Student: A tryptophan sits on a strand of this target, with several antibody side chains gathered around it. The protein is a Streptococcus HicB family antitoxin from a type II toxin-antitoxin system, and the binder is an antibody Fv.

The target: MMLKAYPAIFHKEINGYWVEVPEFAGGTQGGNFEEAMMNAQEFLQAILETHQKEGITWPNPSDMEQKSCTDSSANLVKVEVHENQLKL

The starting design: VH: QVQLVQSGAEVKKPGASVKVSCRASGYTFTDHLISWVRQAPGQGLEWMGWITPGIGYTDYSQKLQGRVTMTTDTSTNTVYMELRTLQSDDTAVYYCARYEGPGKHFLPPYGMDVWGQGTTVTVSS VL: DVVMTQSPLSLPVTLGQPASISCRSSQSLPPSQIYFGFNWFQQGPGQSPRRLIYKVSNRASGVPDRFSGSGSGTDFTLKISRVEAEDVGVYYCMQAVDFTATFGGGTKVEIK

Computed backbone of the complex, before any changes:
Amino acid sequence: MMLKAYPAIFHKEINGYWVEVPEFAGGTQGGNFEEAMMNAQEFLQAILETHQKEGITWPNPSDMEQKSCTDSSANLVKVEVHENQLKL
Amino acid sequence: QVQLVQSGAEVKKPGASVKVSCRASGYTFTDHLISWVRQAPGQGLEWMGWITPGIGYTDYSQKLQGRVTMTTDTSTNTVYMELRTLQSDDTAVYYCARYEGPGKHFLPPYGMDVWGQGTTVTVSS
Amino acid sequence: DVVMTQSPLSLPVTLGQPASISCRSSQSLPPSQIYFGFNWFQQGPGQSPRRLIYKVSNRASGVPDRFSGSGSGTDFTLKISRVEAEDVGVYYCMQAVDFTATFGGGTKVEIK
């Protein structure tokens, strides 16, 4: 079982969270942290399944750190995805 | 069937503000980012910023930071772009455009698959 | 910041002949970003832009197969195998990085 974790930036907003996933130049959102986390995991699973189907190598997770965030109210979270749970 | 319909042309004096609307139909409004792009006469496309319709998160081009505000109204499926302190070089056609993406997620890489018809804003004294 | 440079700026072509437009990104980005984030748009006279190619080489719905996209790294190409009168207009490449969209300067295609 291969576990990968990609950095994601959770921007807190009045109505929830905007989630940025820099490796893929994409993101998602959620009305609270738990929903945003589940959506970020779902986002990663979907894009990585697309990579697998299109024969694009999975990128290695970056070593992004919290200090790289330009928004001091944003939180860096490492979002896990399991290769053996991907659908084809 | 998927449509973005923008408000009509505007004529403004220098120093005024303009607020352009973009009404979405034919899809789930909160599932797609909306970007604004303008085009001065005889010029290329200039990205202005984008907004998440559900959460209202925005990112603006550095050039326009401080003069532009984007908002949404989910009850009417409408995005607004307000540009303040207008000058003559803000004369342009202003477009809203929808980002395509997988499911409920946002991938700018898929590009802008649906564009509004454009709104001409003329700034003259 | 990423800069997208198109060439040529003006491309007069003979009907039925091939055309080729180049776009260069100022930064070599990972395949997962540049592949998904690279698009071509077509803007006919007096019209809104229309997405032509997404993900480097995928034609958007309704786009004729005479249009093809290719490229990798920093260099990308749009080809029209046989130019038709309806292909007149300005073509833009676009790249999205960190959700920021960057357009190329445009290439005006016209019939000579």

How do they meet?

Tutor: That tryptophan is the target's Trp18, touched by heavy-chain Trp50, Thr52, Tyr57 and Phe106 and light-chain Phe99. The site also includes a helical stretch of the target, from Asn39 to Glu54. Numbering runs sequentially along each chain, without an antibody scheme. All structures and binding changes here are computed, not measured in a lab.

Student: Does binding get worse or better with heavy-chain Ile55Tyr/Leu107Ser?

Tutor: Neither, by prediction, so the starting sequence remains the working design. Heavy-chain Tyr55 reaches further, to the target's Gly30 and Gly31, and hydrogen bonds to the latter's backbone. The small serine gives up leucine's contact with target Phe43, so gain and loss may cancel.

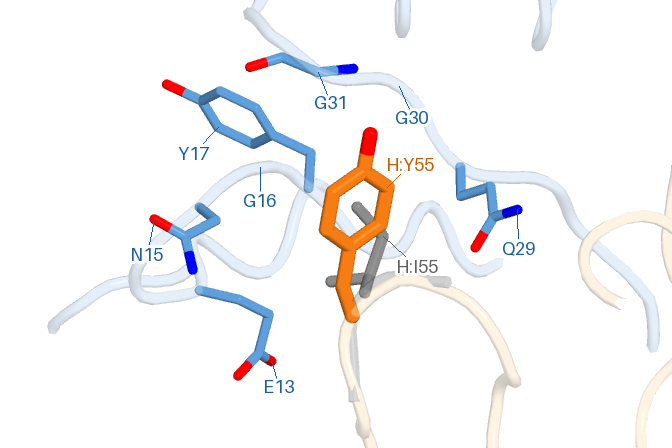
Heavy-chain Ile55Tyr near target Glu13, Gln29 and Gly31, with the old side chain gray, the new one orange and target residues blue. These views use one predicted model apiece and draw its polar contacts as dashes; the description keeps to bonds found in a majority of the models.

Student: Does the heavy-chain Gly54Arg/His105Leu variant hold the target more tightly?

Tutor: Seemingly not; its predicted grip stays similar. The arginine adds a salt bridge to target Glu35. The leucine lies against target Glu42 and Phe43, but its nonpolar side chain cannot keep histidine's hydrogen bond to target Thr28.

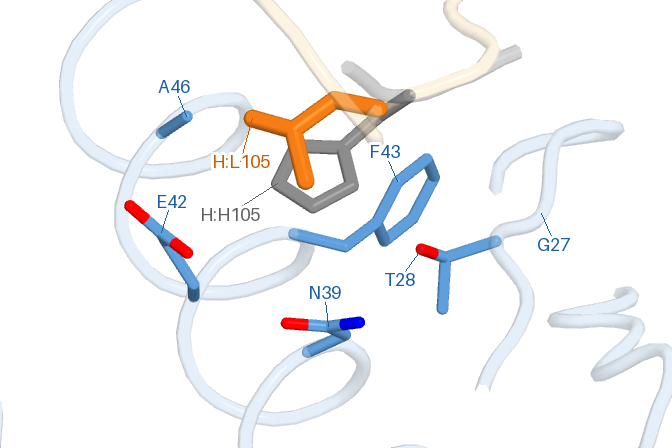
Heavy-chain His105Leu beside target Thr28, Glu42 and Phe43.

Student: Would heavy-chain Ile55Met with light-chain Ser32Val bind more weakly than the working design, or more strongly?

Tutor: More weakly, the prediction says. Methionine keeps isoleucine's partners and adds target Tyr17. Valine still touches target Phe24 and His51 but lacks the hydroxyl that bonds to the Glu23 backbone. The previous variants lose that bond without harm, so the contacts leave this decline unexplained.

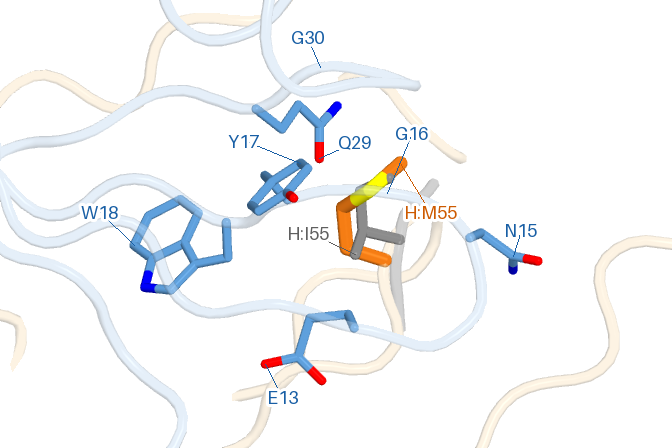
Heavy-chain Ile55Met among target Glu13, Asn15, Tyr17 and Gln29.

Student: Does heavy-chain Thr52Val/Ile55Lys make it bind better?

Tutor: No, it is predicted to bind worse. Heavy-chain positions 52 and 50 both lose contact with target Trp18. The lysine touches only target Gln29, forming no salt bridge with Glu13. Looser packing around the tryptophan is a plausible cause, though either mutation could be responsible.

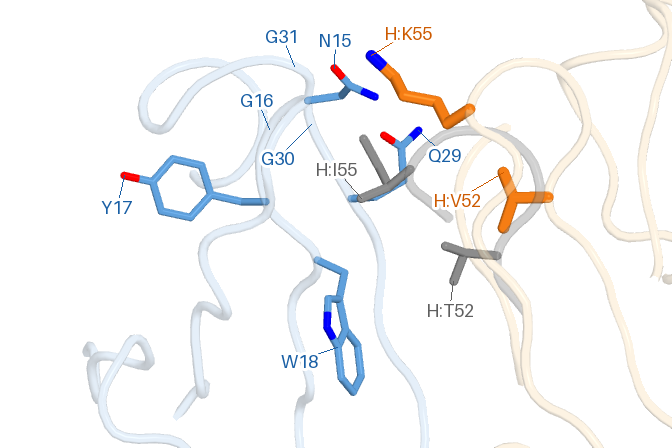
Heavy-chain Thr52Val/Ile55Lys with target Asn15, Trp18 and Gln29.

Student: Does heavy-chain Leu107Ile with light-chain Phe36Leu make a better or a worse binder?

Tutor: Neither; computed binding stays comparable. The isoleucine preserves the hydrophobic contact with target Phe43. Light-chain Leu36 loses the ring's contacts with target Ile47, Thr50 and His51, which suggests that they contribute little.

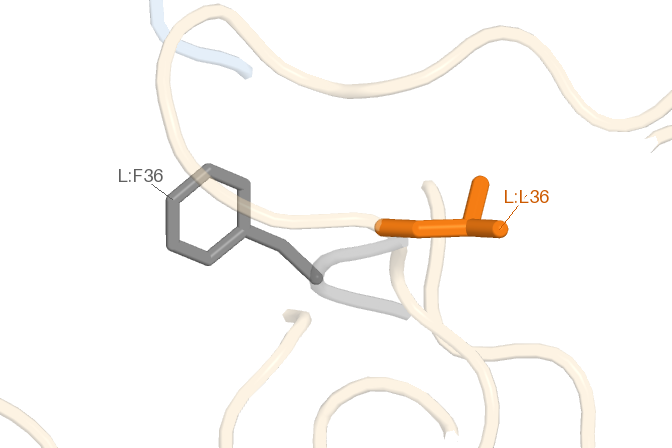
Light-chain Phe36Leu, with the old binder laid onto the new pose and no target residue close enough to draw.

Student: Is binding worse or better with heavy-chain Tyr57Lys/Phe106Leu?

Tutor: Most likely neither, as modelled. The lysine pairs with the negative charge of target Glu13 while still touching Trp18. The leucine loses phenylalanine's packing on target Trp18 and Gly27 to Gln29, along with a backbone hydrogen bond to Gly27. The salt bridge may compensate.

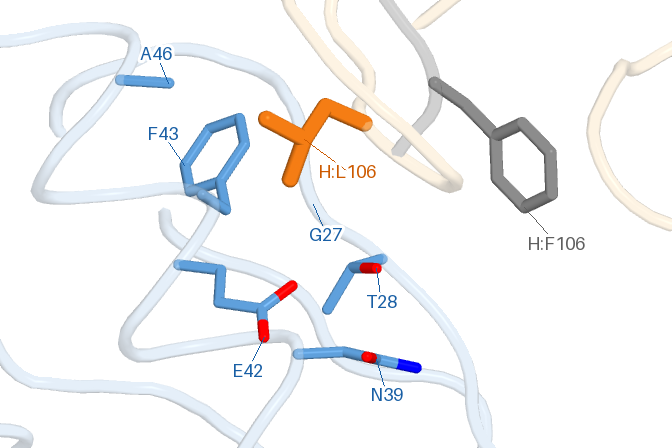
Heavy-chain Phe106Leu near target Gly27, Thr28 and Phe43, with the old binder laid onto the new pose.

Student: Does heavy-chain Pro108Asn with light-chain Ser32Pro tighten the hold?

Tutor: Seemingly not; the computed hold is similar, although the pose shifts. Asparagine has the backbone NH that proline lacks, and heavy-chain position 108 now forms a backbone hydrogen bond with target Ala25. Light-chain Pro32 has no lasting contact, and light-chain Tyr35 loses its bond to target Glu54.

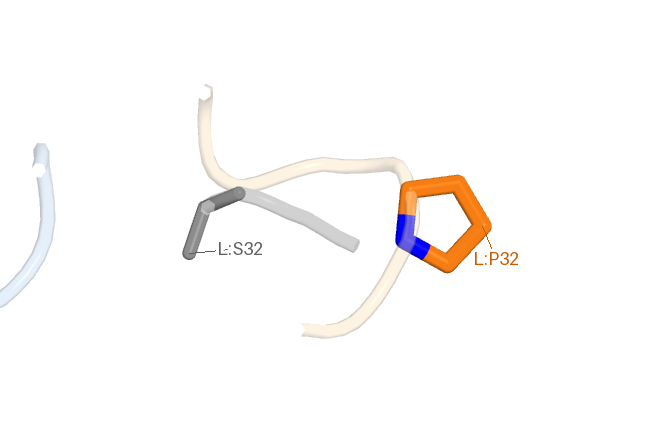
Light-chain Ser32Pro, with the old binder overlaid on the new pose and no target residue near enough to show.

Student: Would heavy-chain Ile55Val with light-chain Phe99Tyr be weaker or stronger?

Tutor: Stronger, by prediction, and both mutations enter the working design. The tyrosine keeps a ring against target Trp18, Glu20, Ala25 and Gly26, and adds hydrogen bonds to the Val21 and Gly26 backbones. Its hydroxyl seems to satisfy polar groups that phenylalanine cannot. The shorter valine trades target Asn15 and Gln29 for Tyr17 and Trp18, so either change may contribute.

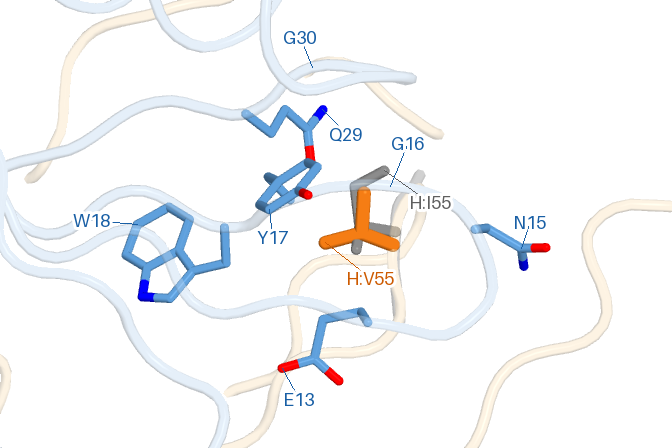
Heavy-chain Ile55Val beside target Glu13, Gly16, Tyr17 and Trp18.

Student: Does heavy-chain Phe106Tyr with light-chain Tyr99Phe improve binding?

Tutor: No, predicted binding falls. Heavy-chain Phe106 only grazes the target in the working design, whereas tyrosine there rests on target Glu42, Phe43 and Ala46 and bonds to the Glu42 backbone. However, reverting light-chain position 99 removes both its hydrogen bonds and some packing. That fits a useful role for its hydroxyl, without isolating it.

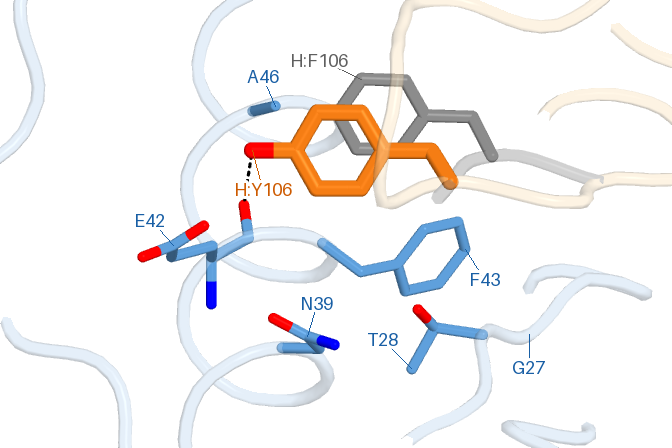
Heavy-chain Phe106Tyr with target Glu42, Phe43 and Ala46.

Student: Is the heavy-chain His105Leu/Phe106Ile variant a better or a worse binder?

Tutor: A worse one, as modelled. The leucine loses histidine's hydrogen bond to target Thr28 and its contact with Asn39, while the isoleucine only brushes Gly27. Heavy-chain His105Leu is tolerated in its earlier pairing, so the cost may depend on the accompanying changes.

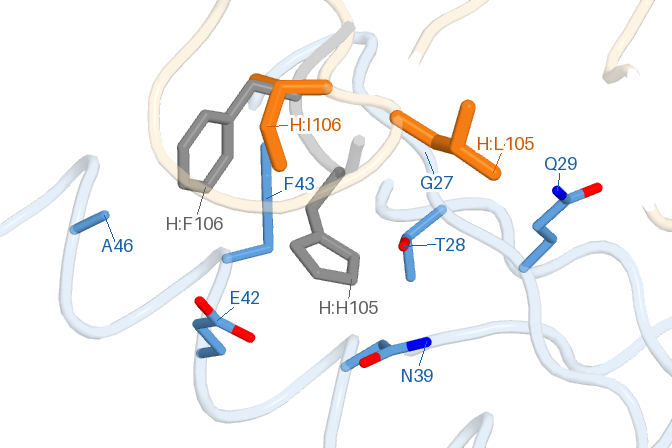
Heavy-chain His105Leu/Phe106Ile near target Gly27, Thr28 and Asn39.

Student: Does binding get worse or better with heavy-chain Pro102Leu/Pro109Gly?

Tutor: Better, the prediction says, and both are carried forward. Neither proline has a steady contact beforehand. The leucine now reaches Phe43, Ala46 and Ile47, a hydrophobic patch on the target's helix that suits a branched nonpolar side chain. The glycine makes no lasting contact, though its flexibility might help the loop settle.

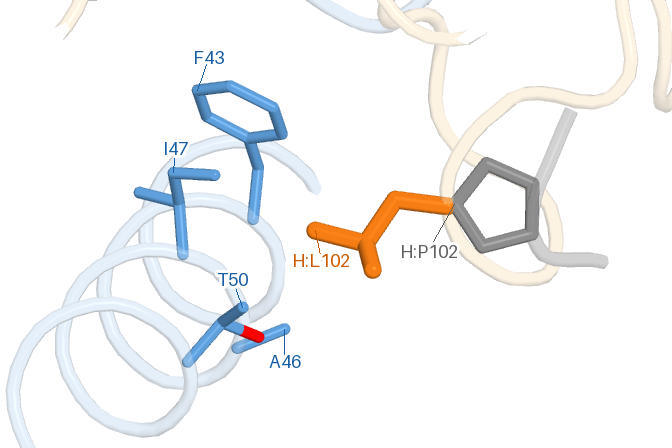
Heavy-chain Pro102Leu beside target Phe43, Ala46, Ile47 and Thr50.

Student: Does heavy-chain Tyr57Phe with light-chain Ser32Asp grip more tightly?

Tutor: Seemingly not; the expected grip stays similar. Phenylalanine keeps the contacts with target Glu13 and Trp18, so this hydroxyl looks dispensable. Aspartate loses serine's bond to target His51. Light-chain Tyr35 also leaves target Glu54 and Ile56, perhaps offset by light-chain Ile34 settling against target Thr50 and His51.

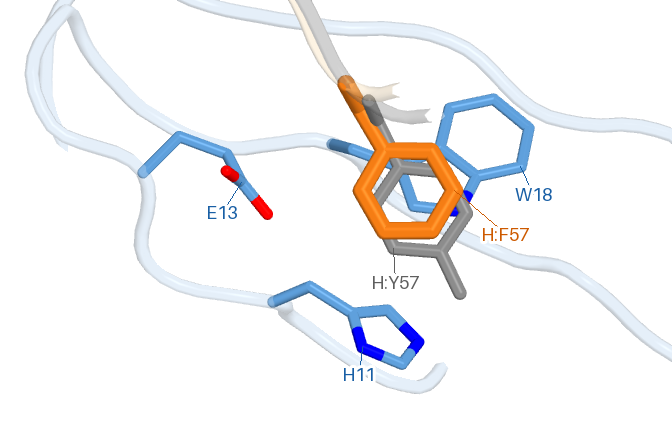
Heavy-chain Tyr57Phe with target His11, Glu13 and Trp18.

Student: Would heavy-chain Thr30Gln with light-chain Asp98Gln bind more weakly or more strongly?

Tutor: Probably neither; the predictions are roughly equal. Heavy-chain position 30 bonds to target Gln29 through its backbone, which glutamine supplies too. Light-chain position 98 only skims target Ala25 with either side chain.

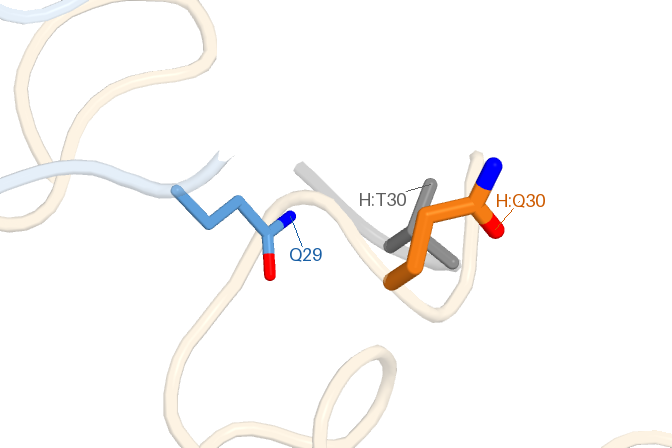
Heavy-chain Thr30Gln next to target Gln29.

Student: Does heavy-chain Val55Thr with light-chain Phe36Tyr help?

Tutor: No, computed binding stays about the same. Valine touches target Glu13 and Asn15 through Trp18, while the similarly shaped but polar threonine keeps only Glu13. Light-chain Tyr36 comes away from target Thr50, His51 and Ile56. The contacts don't explain why these losses cost so little.

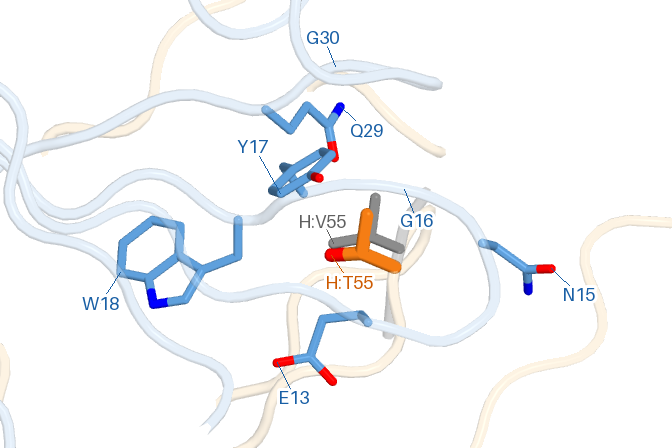
Heavy-chain Val55Thr near target Glu13, Asn15, Tyr17 and Trp18.

Student: Does heavy-chain Tyr110Ser with light-chain Tyr99Asn give a better or a worse binder?

Tutor: A worse one, by prediction. Asparagine hydrogen bonds to target Glu20 but gives up the ring's packing and both bonds to the target backbone. Heavy-chain position 110 loses only a glancing contact with target Thr50, although light-chain Tyr35 and Lys55 also lose their bonds to target Glu54. The missing light-chain ring is a likely cause, but the serine may share the blame.

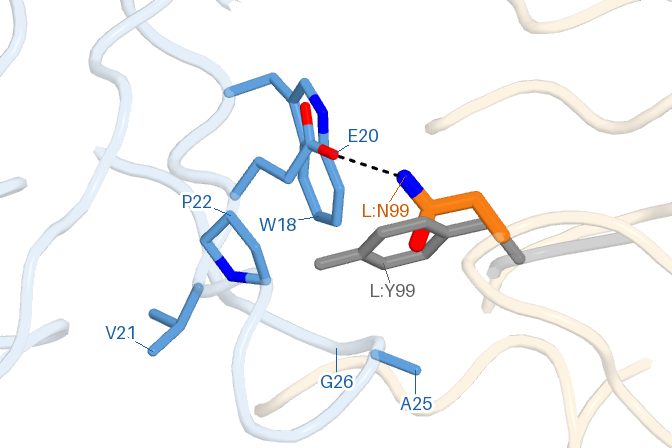
Light-chain Tyr99Asn among target Trp18, Glu20, Val21 and Gly26.

Student: Which design comes out best overall?

Tutor: The one with heavy-chain Ile55Val/Pro102Leu/Pro109Gly and light-chain Phe99Tyr. It is predicted to bind far better than the start, with moderate confidence in the modelled interface.

Its sequence: VH: QVQLVQSGAEVKKPGASVKVSCRASGYTFTDHLISWVRQAPGQGLEWMGWITPGVGYTDYSQKLQGRVTMTTDTSTNTVYMELRTLQSDDTAVYYCARYEGLGKHFLPGYGMDVWGQGTTVTVSS VL: DVVMTQSPLSLPVTLGQPASISCRSSQSLPPSQIYFGFNWFQQGPGQSPRRLIYKVSNRASGVPDRFSGSGSGTDFTLKISRVEAEDVGVYYCMQAVDYTATFGGGTKVEIK

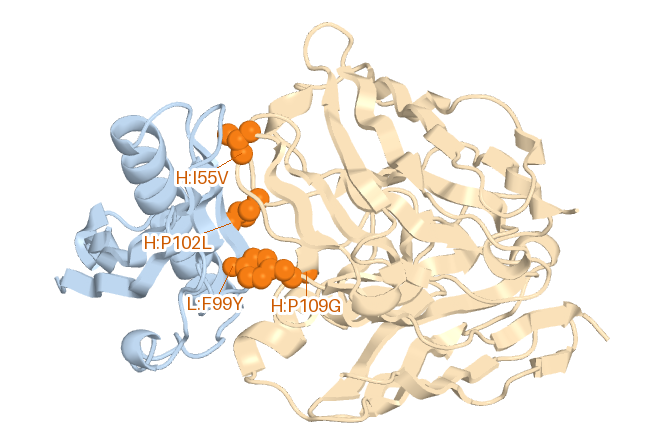
The whole final complex, with the target pale blue, the binder pale orange and side chains that differ from the start as orange spheres.

Student: What does this target want from a binder?

Tutor: The predictions favor aromatic and compact side chains around target Trp18: heavy-chain Trp50, Thr52, Val55, Tyr57 and Phe106. Beside them they favor light-chain Tyr99, which offers both a ring for packing and a hydroxyl for the target backbone.

On the target's helix, they favor nonpolar cover for Phe43, Ala46 and Ile47, supplied by heavy-chain Leu102, which comes paired with Gly109. Polar contacts border that patch: heavy-chain His105 to target Thr28, heavy-chain Lys104 to target Asn39 and Glu42, and light-chain Tyr35 and Lys55 to target Glu54. Light-chain position 36 and heavy-chain position 57 appear more forgiving.

Because the mutations come in pairs, the warnings are inferences too. The predictions disfavor replacing light-chain Tyr99, loosening the cluster around target Trp18, putting long, flexible methionine or lysine at heavy-chain position 55, and making heavy-chain positions 105 and 106 both aliphatic.